The target is an anti-sigma factor antagonist from Oceanotoga, possibly a single domain of the full protein. Its binding site is largely helical, and the design set against it is a 76-residue minibinder. All structures and outcomes described here are computed, and none has been measured.

Target sequence: MKCEYEQKLDNKVLLVKISGDFDVYFHKQIKDDLNTAIEREGSRYIILDFKNLNYIDSSGLGSLISLIKNTSSLSKKLCIISPKSNILKIFALTKLDQVLTIFKDYEEALKSYELN

Starting binder: MVFREIIRRWINSRRARRALDRLVEENGLASPEEFAEGDEEEAQRQFASALLNYDDDEGSDDVAEFLAIYLDVMQA

Predicted complex (target, then binder):
Amino acid sequence: MKCEYEQKLDNKVLLVKISGDFDVYFHKQIKDDLNTAIEREGSRYIILDFKNLNYIDSSGLGSLISLIKNTSSLSKKLCIISPKSNILKIFALTKLDQVLTIFKDYEEALKSYELN
Amino acid sequence: MVFREIIRRWINSRRARRALDRLVEENGLASPEEFAEGDEEEAQRQFASALLNYDDDEGSDDVAEFLAIYLDVMQA
Repeated sequence: MKCEYEQKLDNKVLLVKISGDFDVYFHKQIKDDLNTAIEREGSRYIILDFKNLNYIDSSGLGSLISLIKNTSSLSKKLCIISPKSNILKIFALTKLDQVLTIFKDYEEALKSYELN
Repeated sequence: MVFREIIRRWINSRRARRALDRLVEENGLASPEEFAEGDEEEAQRQFASALLNYDDDEGSDDVAEFLAIYLDVMQA
């Protein structure tokens, strides 16, 4: 499991590339690391890149929901890009795909936020 | 109705029931049992929305157990 942070567009965007598993073993570490970065950085747009995320379970989903709520409480926007089909299936089964902000890729997210 | 089975299992799990009752209350829903009686598609959408509004304090596993039961039924 690995989180890589990139500041984009003059620090308007915090891009977080999450690799590996977002599960019972790592969910607290991922949540704590992201919350720290989201609270520290001035970026108003948080983009979680799920392209290399292989697995998520109920613990990971719980932490993801907590992250979204914390980000909203700071008046910041958070979206997910490039989830693999197995991750999208988990979102669909829980109906979270109907309430989460999910884009195909980084360019689609920028277009939706009118940052391009 | 698969969603009705999920609600039945939530009602019978102590930790998931606490999350369920709080989600019902915070979102102005009538009760967990009435939730199972309504339009399933609307109930599922309201539930997903309610999870995003749930005040899950640090260290609470109630949401995780809630979702574990949900996924167990849906993936069976």

The site includes a polar region (H27, K31, S58, S59, G62 and S63), a mostly hydrophobic surface (L61, I65, I68, I90, L93, T94, L96 and V99), and the nearby K69, K95 and Q98. The binder faces it with helices 4 and 5 and the loop between them. Substituted residues always belong to the binder, and the partners they touch to the target.

The first step applies S49R, S60E and Y70I to the starting design. S49 grazes V99, S60 has no steady partner, and Y70 lies against L93 and T94, hydrogen-bonding to the L93 backbone. The result is a large predicted gain and becomes the current lead. R49 rests on V99, I70 retains only T94, and E60 forms a salt bridge with K31 and hydrogen bonds to the side chain and backbone of S63. A carboxylate plausibly suits this polar region, although the three contributions cannot be separated.

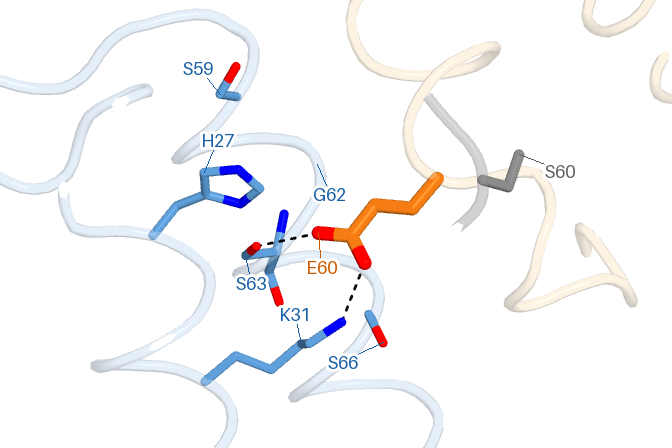
S60E near target H27, K31 and S63, with the old side chain gray, the new one orange and target residues blue. The close-ups each come from a single predicted structure, whose polar contacts are dashed; some don't hold up in repeat predictions, and the text doesn't count them.

E60F and L71F come next, replacing that glutamate and a leucine that contacts I90, L93 and T94. The variant ranks far worse, with no reliable binding mode. Phenylalanine cannot reproduce the salt bridge or side-chain hydrogen bonds of E60, and a ring at 71 may fit poorly.

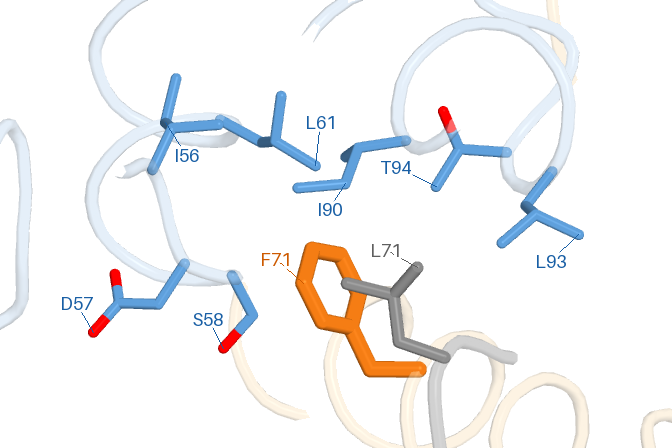
L71F beside target L61, I90, L93 and T94.

The following step combines Q44M, R45M, A48G and A64Q. Q44 touches K95, R45 touches Q98, A48 sits against K95 and V99, and A64 makes a backbone hydrogen bond with S58. Together they are expected to hurt badly. The methionines keep the old partners, but G48 scarcely reaches V99, Q64 contacts S59 in place of S58, and E60 loses its bond to the S63 backbone. Glycine may weaken the helix while glutamine disturbs a close approach.

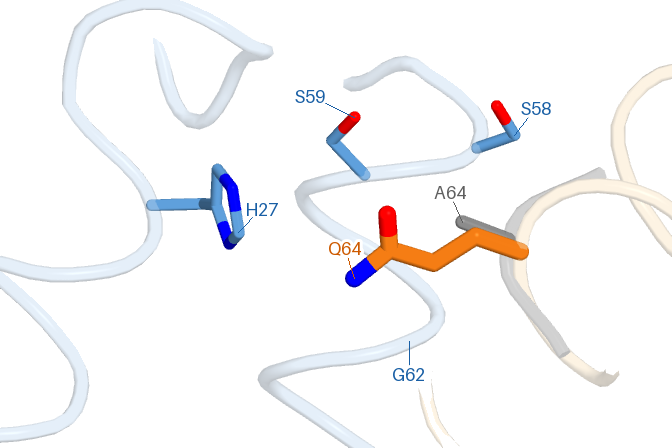
A64Q near target S58, S59 and G62.

R45T and N53L alter one residue that contacts Q98 and one with no steady partner. The ranking is essentially unchanged, and the current lead is retained. T45 still meets Q98, L53 remains out of contact, and E60 adds a hydrogen bond to H27. Arginine appears dispensable at 45.

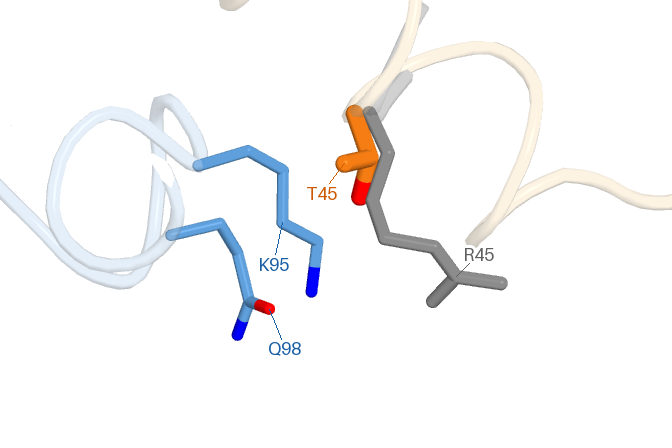
R45T with target K95 and Q98.

L51I and L67G change the leucines lying against I65 and against L61 and T94, respectively. The predicted loss is large, and the binder cannot be placed with confidence. Glycine removes a hydrophobic side chain entirely, and isoleucine branches closer to the backbone than leucine, so either could spoil the fit.

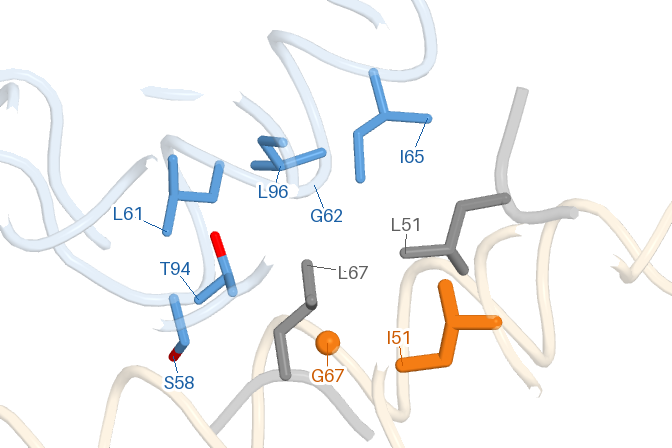
L67G and L51I facing target L61, I65, T94 and L96.

Another step introduces R45K, L51Q, D57E and L71K. R45 contacts Q98, L51 covers I65, D57 has no regular partner, and L71 meets I90, L93 and T94. This is a far poorer predicted binder, lacking a dependable pose. The likeliest cause is that an amide and a charge now face greasy surface, which offers little to replace their interactions with water.

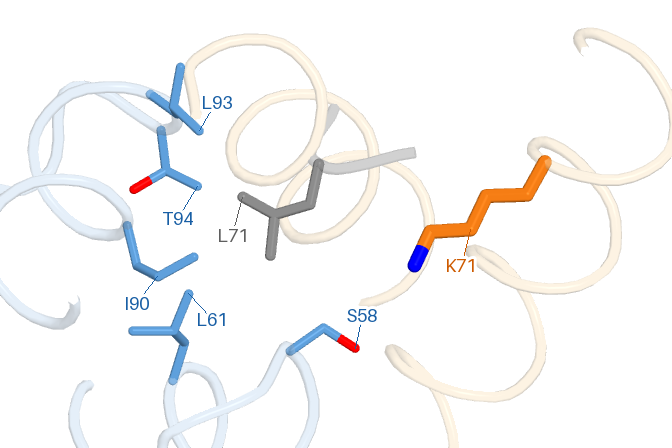
L71K, overlaid on the earlier design's pose, near target I90, L93 and T94.

E60Q and A64L modify the residues bonded to K31 and S63 and to S58. The pair ranks much worse and yields no trustworthy complex. Glutamine keeps the size of glutamate but not its charge, which suggests that the salt bridge matters, though leucine may equally be too bulky at 64.

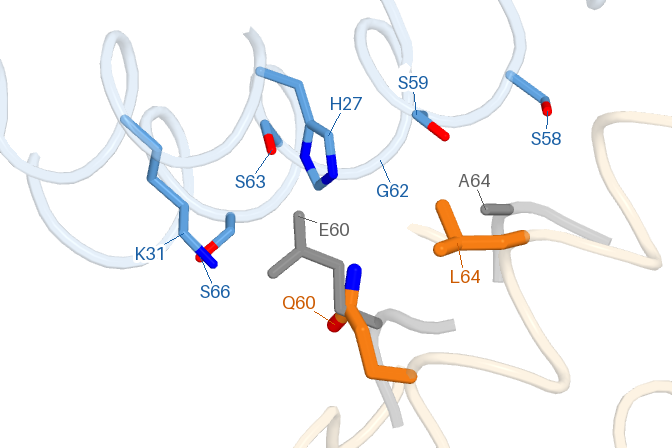
E60Q and A64L with target K31, S58, S59 and S63.

D57N, L67F and A68H are then tried together. D57 makes no steady contact, L67 rests on L61 and T94, and A68 brushes S58. The combination is expected to hurt. F67 extends its reach to S58, I65 and L96, while N57 and H68 add nothing and the binder's L51 loses I65. The ring may displace its neighbour from the target, so more contacts need not mean a better fit.

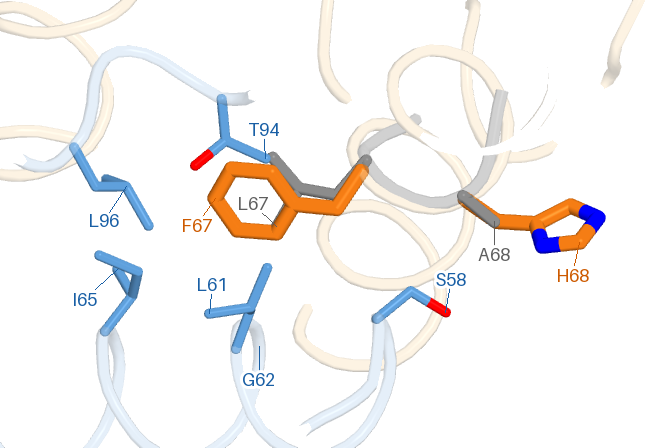
L67F and A68H near target S58, L61, I65 and L96.

The next set is G38Y, Q44L, R45T and M74R. G38 has no steady partner, while Q44, R45 and M74 touch K95, Q98 and L93, respectively. These are expected to help, and all four pass into the current lead. Y38 stays off the target, L44 and T45 keep their partners, and the binder's E41 now meets K95. R74 adds a hydrogen bond to the L93 backbone, despite bringing a like charge near K95. That bond and better packing around the lysine may explain the gain, but neither is isolated.

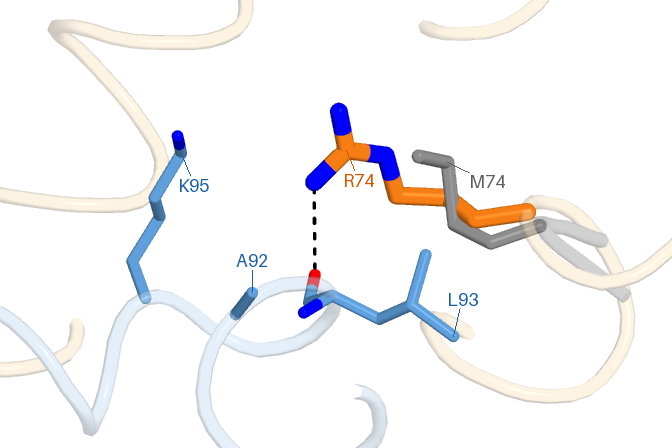
M74R beside target A92, L93 and K95.

T45W, L51E and L52D replace the threonine at Q98, the leucine on I65, and a second leucine spanning I65, I68 and V99. A severe predicted loss follows, with no credible placement of the binder. Two carboxylates would be costly to bury on this hydrophobic patch, and the role of the tryptophan is unresolved.

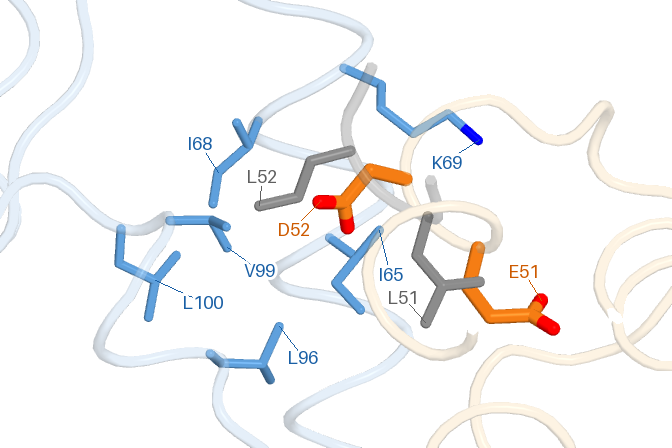
L52D and L51E, overlaid on the earlier design's pose, near target I65, I68 and V99.

L44F and L52Q act on the leucine against K95 and the one across I65, I68 and V99. The design ranks far worse. F44 still contacts K95, but Q52 holds only V99, and the binder's A48 slips off that valine. Uncovering both isoleucines is the more evident explanation, and suggests that even a neutral polar group suits position 52 poorly.

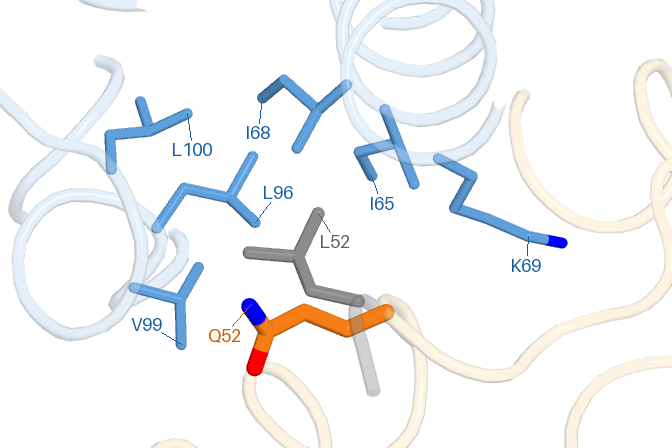
L52Q facing target I65, I68 and V99.

In the step combining Y54H, A64V and L71F, the old residues graze K69, bond to S58 through the backbone, and contact I90, L93 and T94, respectively. The outcome is a poorer predicted binder. H54 remains marginal, V64 presses on S58 and S59 without the hydrogen bond, F71 loses T94, and E60 loses part of its hold on S63. Extra bulk probably shifts helix 5. Because a pose survives here, L71F alone is unlikely to account for its disappearance alongside E60F.

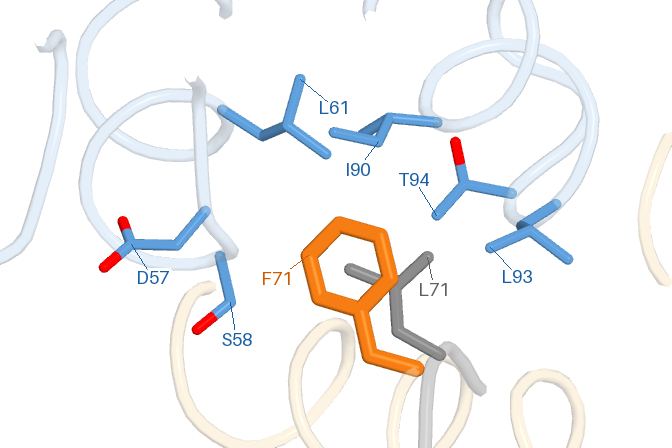
L71F with target S58, I90, L93 and T94.

L44Q, R49E, L51F and I70E change residues that rest on K95, V99, I65 and T94, in that order. The group is expected to hurt greatly. Q44 gains a hydrogen bond to the L93 backbone and F51 keeps I65, but both glutamates make only glancing contact. Elsewhere, T45 leaves Q98, A48 leaves K95 and L52 leaves I65. Helix 4 seems to be unseated, perhaps by the larger ring or by acids facing uncharged surface.

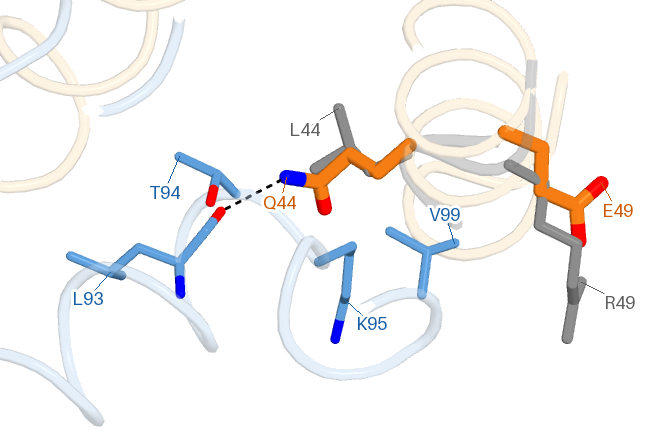
L44Q and R49E near target L93, K95 and V99.

A further step makes E41Q, T45S, L52Y and E58R. E41 forms a salt bridge with K95, T45 touches Q98, L52 spans I65, I68 and V99, and E58 has no steady partner. The ranking falls sharply. Q41 and S45 hydrogen-bond to K95 and Q98, R58 stays out of contact, and Y52 misses I65. The new bonds apparently do not compensate for the lost charge pair and leucine packing.

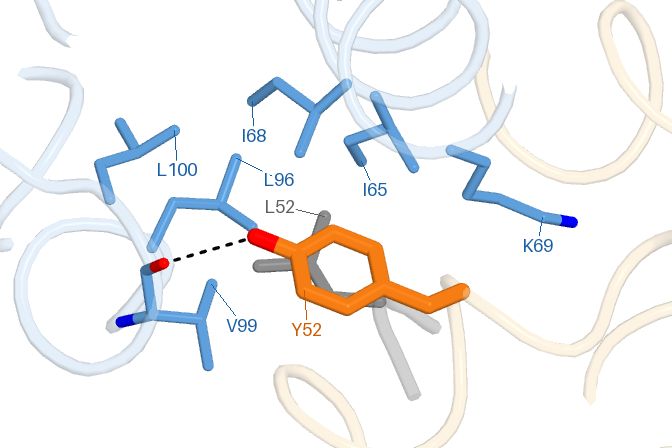
L52Y against target I65, I68 and V99.

I11Q and A19P lie in helices 1 and 2, where neither original residue steadily touches the target. They bring a predicted gain, and the variant becomes the current lead. Neither new residue makes steady contact, and the binder even gives up the A48 contact with L96 and the L52 contact with I68. The interface does not explain this result, which may reflect an effect on the binder's own fold.

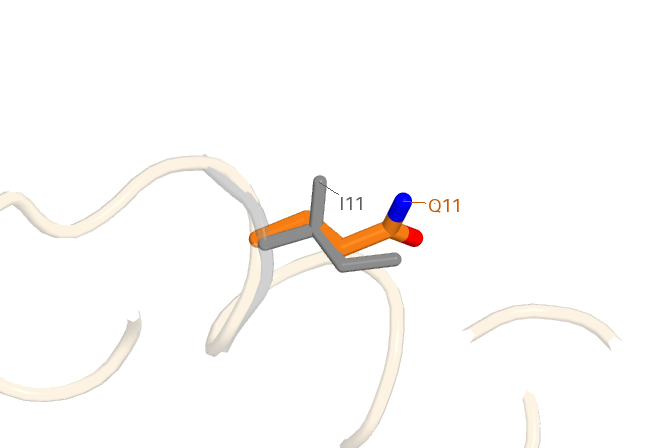
I11Q, with no target residue close enough to be drawn.

I7V and E41S alter a helix 1 residue away from the interface and the glutamate paired with K95. The variant ranks worse. V7 has no target partner, S41 offers K95 a hydrogen bond, and A48 regains L96. As with E41Q, losing the salt bridge is a plausible cause, although an indirect effect of V7 cannot be excluded.

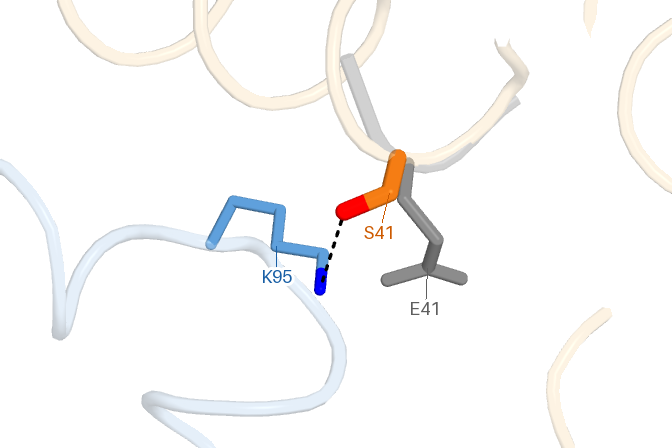
E41S beside target K95.

R49T, A64V, A68D and L71S replace the arginine on V99, the alanine bonded to S58, another alanine skimming S58, and the leucine on I90, L93 and T94. The predicted loss is substantial, and no convincing pose emerges. Serine would leave hydrophobic surface uncovered, while valine and aspartate may crowd the approach to S58.

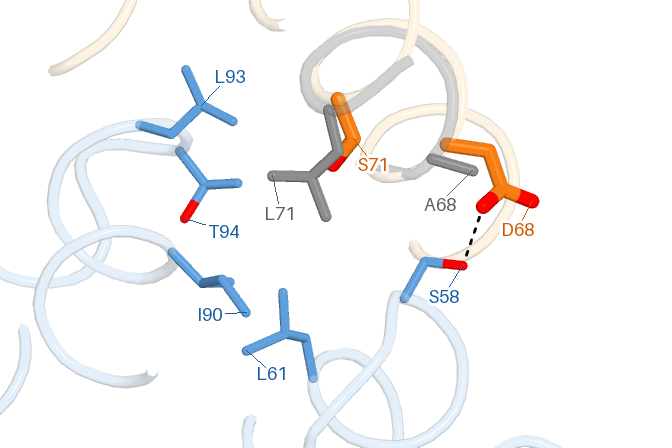
L71S and A68D, overlaid on the earlier design's pose, near target S58, I90 and L93.

The best design overall carries I11Q, A19P, G38Y, Q44L, R45T, S49R, S60E, Y70I and M74R. It is a far better predicted binder than the starting design, and its interface is modelled with confidence.

Final binder: MVFREIIRRWQNSRRARRPLDRLVEENGLASPEEFAEYDEEEALTQFARALLNYDDDEGEDDVAEFLAIILDVRQA

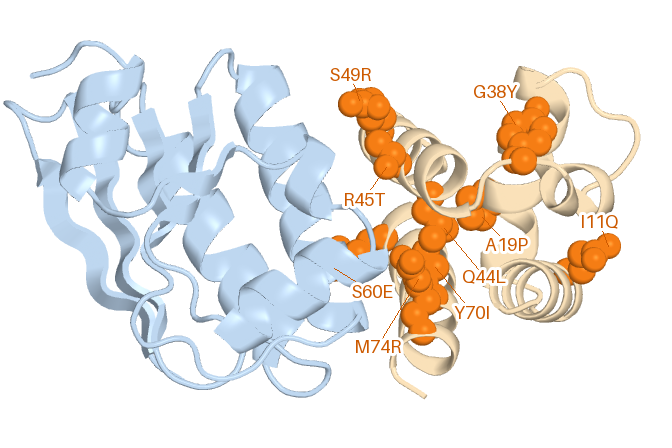
The final complex, with the target pale blue, the binder pale orange and side chains that differ from the start as orange spheres.

The predictions favor a leucine core flanked by charge pairs, although every substitution was tested alongside others, so the preference at each position is an inference. Binder L51 and L52 cover target I65, with L52 also reaching V99, while L67 and L71 cover L61, I90, L93 and T94. Glutamate is favored at 60, facing K31, S63 and H27, and at 41, facing K95. Alanine suits the close approaches at 48 and 64. Around the edge, the best design places L44 on K95, T45 on Q98, R49 on V99, I70 on T94 and R74 at the L93 backbone, with position 45 accepting either arginine or threonine. The changes to avoid are polar, charged or aromatic replacements for the core leucines, glycine in the contact helices, added bulk near S58, and removal of the charge from either lysine-facing glutamate.